Side-chain variants of a minibinder against glutaredoxin 3

The target is bacterial glutaredoxin 3, a member of a family of small thiol–disulfide redox proteins. The site spans an exposed helix face and neighbouring loops and strands, mixing aromatic side chains and prolines with basic residues.

Target sequence: MTRIEIYSSPFCPFCWQARWLLHRKGVKAVKIPIRMYLGIKLPTRNLRQMVERSGGDHTVPQIFVDGKYLGTEEHLEQLEASGQLDDILQGRRPAPDPGV

Starting binder, 78 residues in four helices: SKEERARRGVNLVFRIVGKFDPEAARRERAKNEAYFREYDADEFTEEEAREIAREFDAMPESQQRAEAELIIRVLAKL

Every structure and every effect on binding described here comes from computational prediction, not from measurement. At the start, binder V13, I16, F44, I52 and I71 surround target F11, binder V13, Y35 and L75 meet target W16, and binder E48 pairs with target R35. Each variant is built on and compared with the working design, the best one up to that point.

D40→F, in binder helix 2, is expected to help. The aspartate has no stable partner, whereas the phenylalanine lies against target P10 and W16, probably covering nonpolar surface that a carboxylate suits poorly. The swap enters the working design.

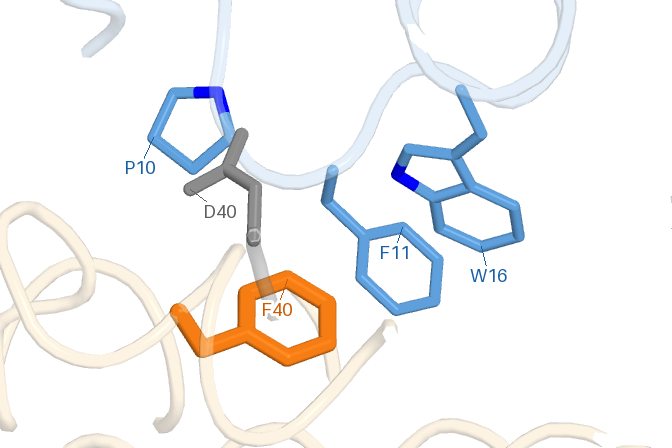
D40→F near target P10, F11 and W16, with the old side chain gray, the new one orange and target residues blue. These views use one predicted model apiece and draw its polar contacts as dashes; some don't hold up in repeat predictions, and the text doesn't count them.

L78→M, at the binder's C-terminus, is expected to help greatly and is also kept. Leucine rests on target W20, while methionine reaches both W20 and Q17. Its longer, flexible chain may follow the target helix more closely.

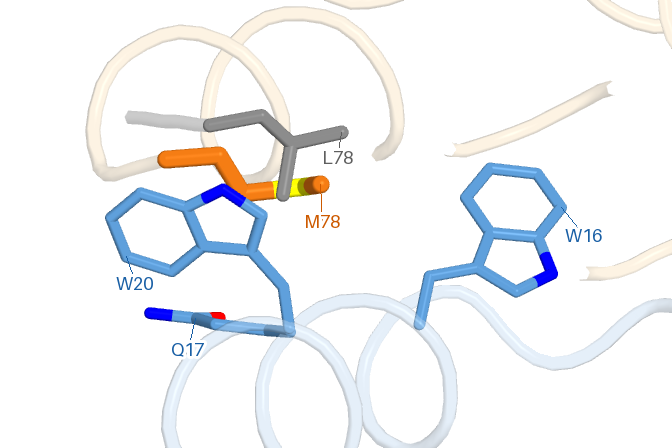
L78→M beside target W16, Q17 and W20.

The helix 2 pair Y35→F/F36→T is expected to hurt badly and is dropped. Without its hydroxyl, binder residue 35 loses hydrogen bonds to the backbone of target W16 and W20, though its ring adds target H23. Threonine gives up the packing of binder F36 on target W16. This variant alone cannot apportion the damage.

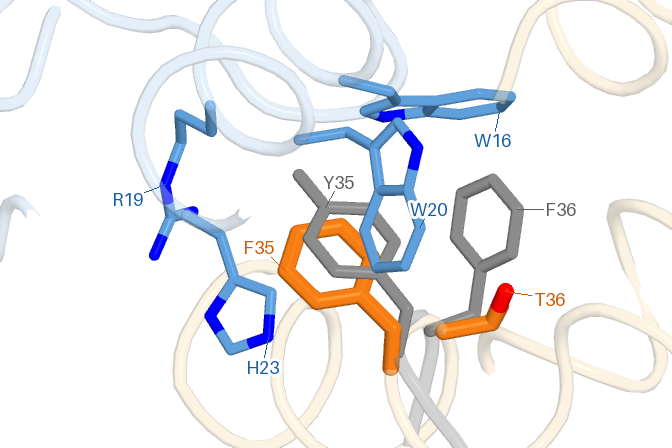
Y35→F/F36→T with target W16, R19, W20 and H23.

A single swap, F36→L, is predicted to help. Leucine keeps the contact with target W16 that threonine loses, while binder L75 joins it there and binder D42 forms a salt bridge with target K31. A hydrophobe smaller than phenylalanine may let its neighbours settle around the indole ring. L36 is carried forward.

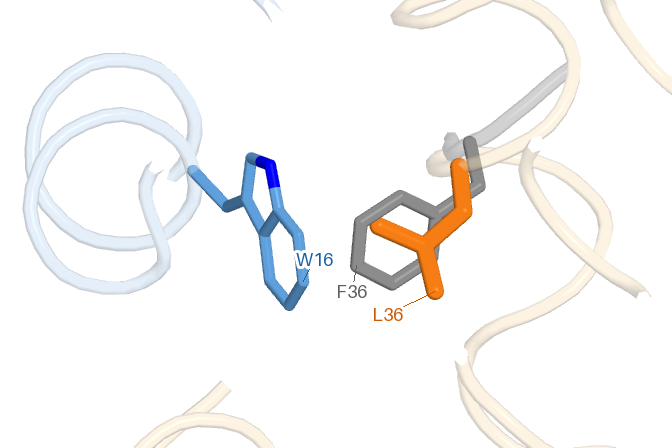
F36→L next to target W16.

Y35→F/Y39→I is expected to help, and both swaps are retained. Each tyrosine gives up a hydrogen bond to the target backbone. Binder F35 now spreads across target R19, W20 and H23, and binder I39 concentrates on target W16, where the tyrosine also touches P10, C15 and R19. Since F35 is tolerated here, T36 becomes the likelier cause of the earlier loss.

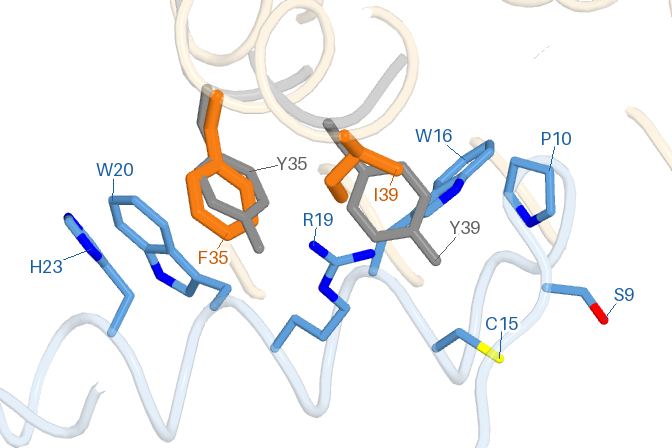
Y35→F/Y39→I with target S9, P10, C15, W16, R19, W20 and H23.

E55→R/K77→A, in helices 3 and 4, is expected to make little difference. The arginine lies along target Y37 and I40, where the glutamate only grazes L38, and binder residue 77 hardly reaches target Q17 in either form. The added contacts bring no clear benefit, and the working design stands.

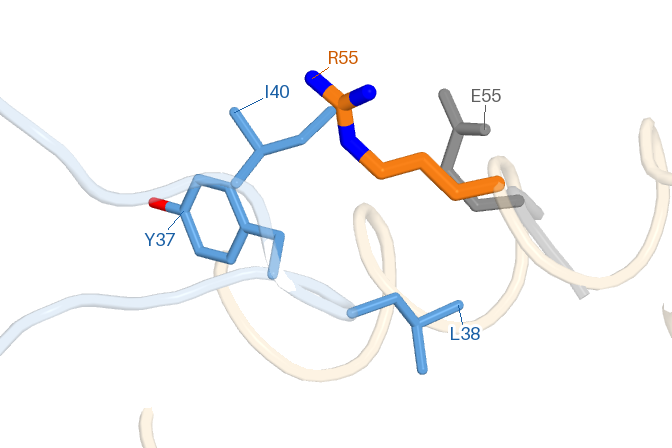
E55→R near target Y37, L38 and I40.

Together, V13→L/L70→M/I71→W/M78→R are predicted to hurt severely and are set aside. Binder M70 and W71 touch more of the target, both adding P13, but binder residues 13 and 40 lose target W16. Binder R78 lacks the methionine's contact with target Q17 and its backbone hydrogen bond to W20. Crowding near target F11, or a charge in a nonpolar spot, could be responsible.

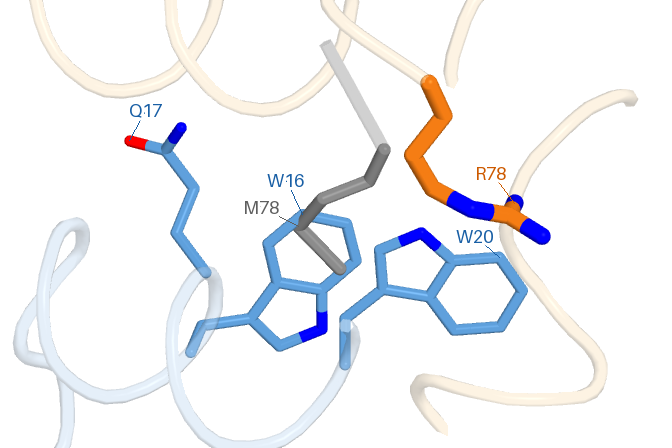
M78→R beside target W16, Q17 and W20.

E43→F/E48→D/E55→R/K77→R is expected to help, and all four join the working design. Binder loop residue 43 trades salt bridges with target K31 and R35 for packing on P33. In helix 3, D48 keeps the bridge to target R35 and adds a hydrogen bond to Y37, whose backbone also bonds to binder R55. Binder R77 stays peripheral. Because E55→R appears earlier in a neutral pair, the gain may involve residue 43 or 48, though neither is tested alone.

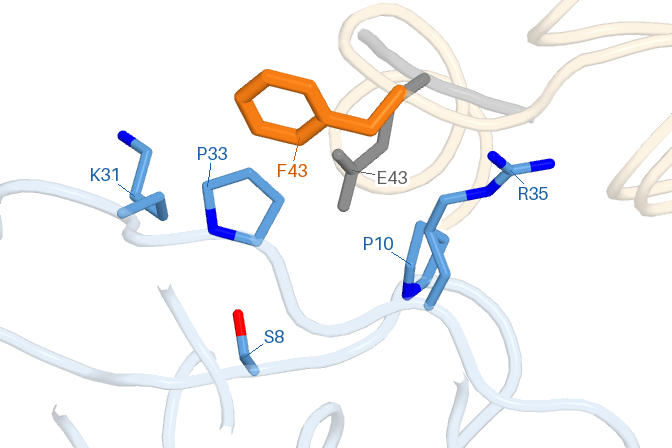
E43→F with target S8, P10, K31, P33 and R35.

L12→V/F35→G is expected to hurt a great deal and is not kept. In helix 1, valine falls short of target F11, which leucine reaches. Glycine removes the ring that covers target R19, W20 and H23, leaving only a faint touch on W20. Both swaps strip packing from aromatic residues, so either could account for the result.

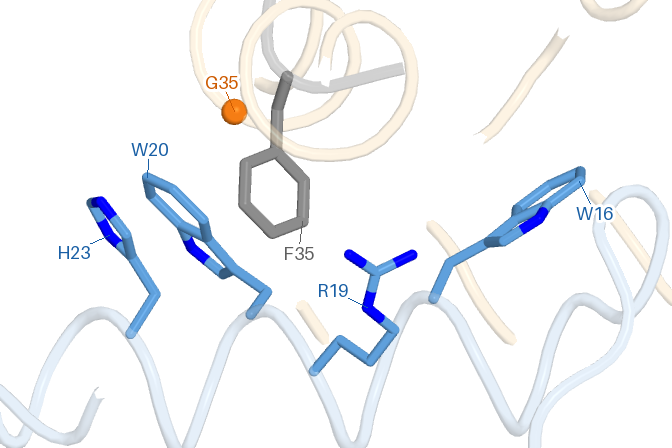
F35→G with target W16, R19, W20 and H23.

With F44→Y, in the loop before helix 3, predicted binding is essentially unchanged. Either ring sits on target P10 and F11, and the hydroxyl finds no evident partner on the target. F44 stays.

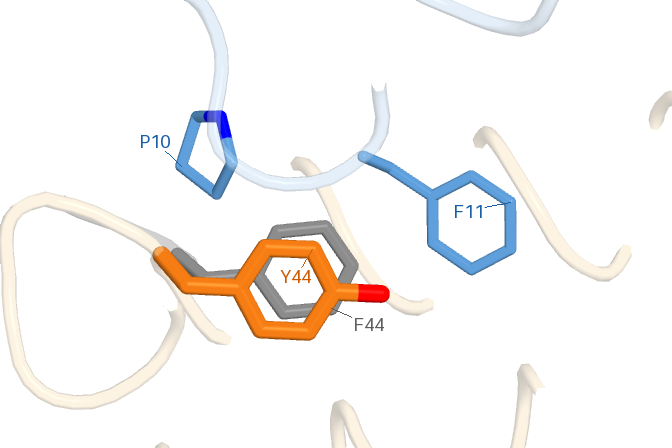
F44→Y against target P10 and F11.

R77→A is expected neither to help nor to hurt. The arginine only brushes target Q17 and E77, so shortening it presumably removes little of value. The working design keeps R77.

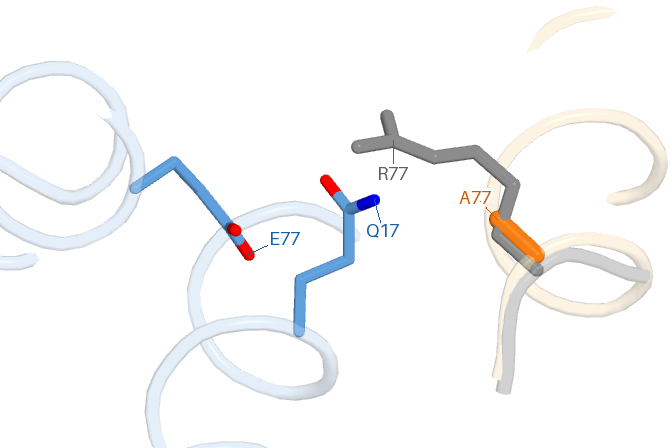
R77→A near target Q17 and E77.

The prediction for L12→F is that it hurts, so leucine remains. The new ring still meets target F11, but binder F44 loses its own contact with that residue. Given that valine fails to reach, position 12 appears to suit a hydrophobe of intermediate size.

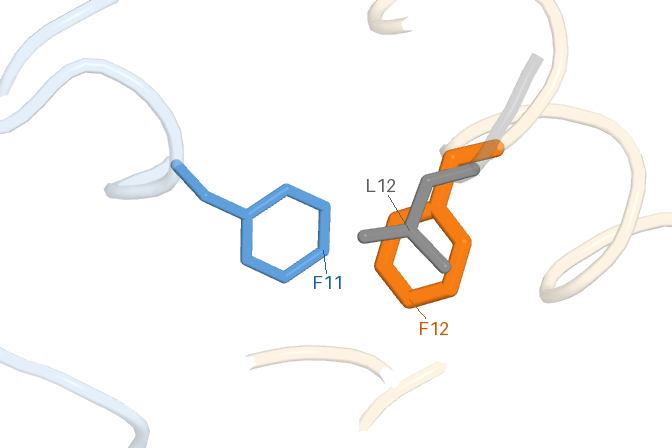
L12→F beside target F11.

For the loop swap T45→S, no appreciable effect is expected. Threonine lies at the very edge of contact with target R35, and serine has no lasting contact, so the methyl group seems dispensable. The swap is not adopted.

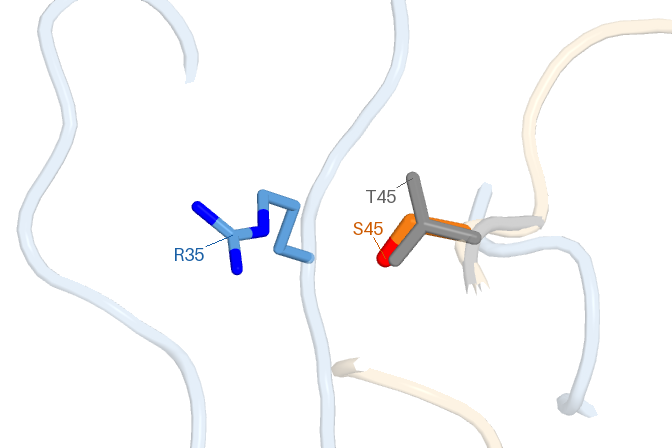
T45→S near target R35.

E38→K, a charge reversal in helix 2, leaves modelled binding about level. Both side chains merely skim target R19, and lysine also skims H23, probably too loosely for charge to matter. E38 is retained.

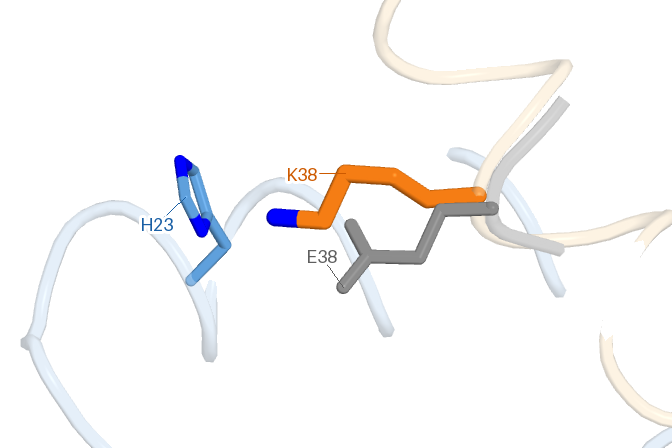
E38→K near target H23.

I39→Y, which restores the starting residue, is expected to hurt substantially. Tyrosine regains its hydrogen bond to the backbone of target S9 and its contact with C15, while binder F40 comes off target P10. The ring may displace its neighbour, but the contacts do not explain so large a loss. I39 stays, and the result suggests that it contributes to the earlier gain from Y35→F/Y39→I.

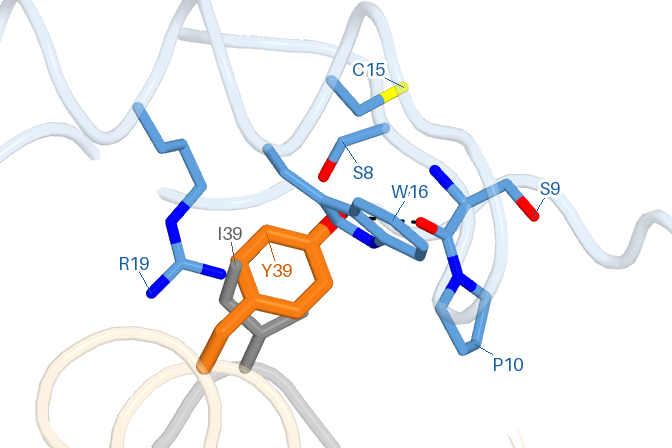
I39→Y with target S8, S9, P10, C15, W16 and R19.

V13→F/F35→I is predicted to hurt sharply and is discarded. In the working design, binder V13 touches target F11 and W16, and binder F35 covers target R19, W20 and H23. The variant cannot be placed reliably on the target, so its contacts are unknown. Excess bulk at 13 and loss of the flat ring at 35 are both plausible causes.

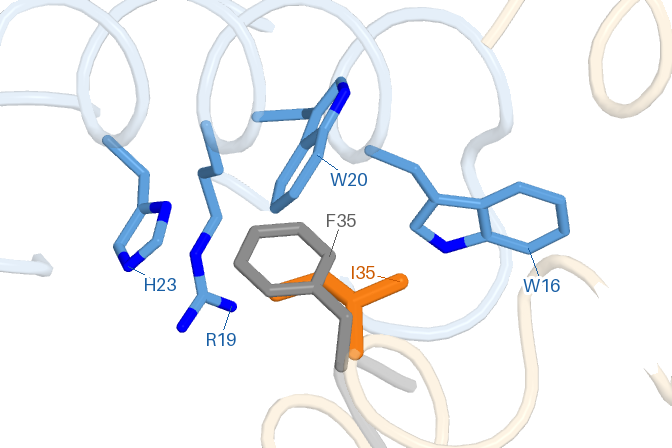
F35→I with target W16, R19, W20 and H23.

The best design overall carries Y35→F/F36→L/Y39→I/D40→F/E43→F/E48→D/E55→R/K77→R/L78→M. It is predicted to bind far better than the start, through a confidently modelled interface.

Final sequence: SKEERARRGVNLVFRIVGKFDPEAARRERAKNEAFLREIFADFFTEEDAREIARRFDAMPESQQRAEAELIIRVLARM

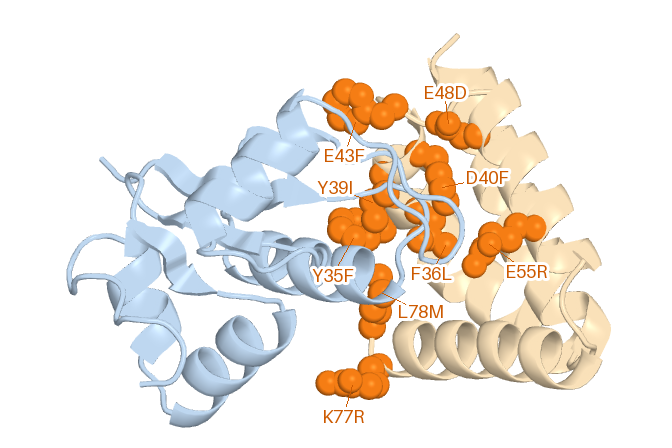
The whole final complex, with the target pale blue, the binder pale orange and side chains that differ from the start as orange spheres.

The predictions favor a closely fitted nonpolar surface over target P10, F11, W16 and W20. Single swaps support phenylalanine at binder position 40, leucine at 12 and 36, isoleucine at 39 and methionine at 78, while position 44 accepts phenylalanine or tyrosine. Grouped swaps suggest, less firmly, an aromatic ring at 35 and compact aliphatic side chains at 13 and 71. They also favor binder F43 on target P33, along with a polar rim in which binder D48 meets target R35 and Y37 and binder R55 lies along Y37. Binder positions 38, 45 and 77 appear to matter little.

The changes to avoid are aromatic bulk at 12 or 39, even where it adds a hydrogen bond, and probably small side chains at 35 or 36 that uncover the target's tryptophans. On this surface, the predictions appear to reward side-chain fit more than added contacts.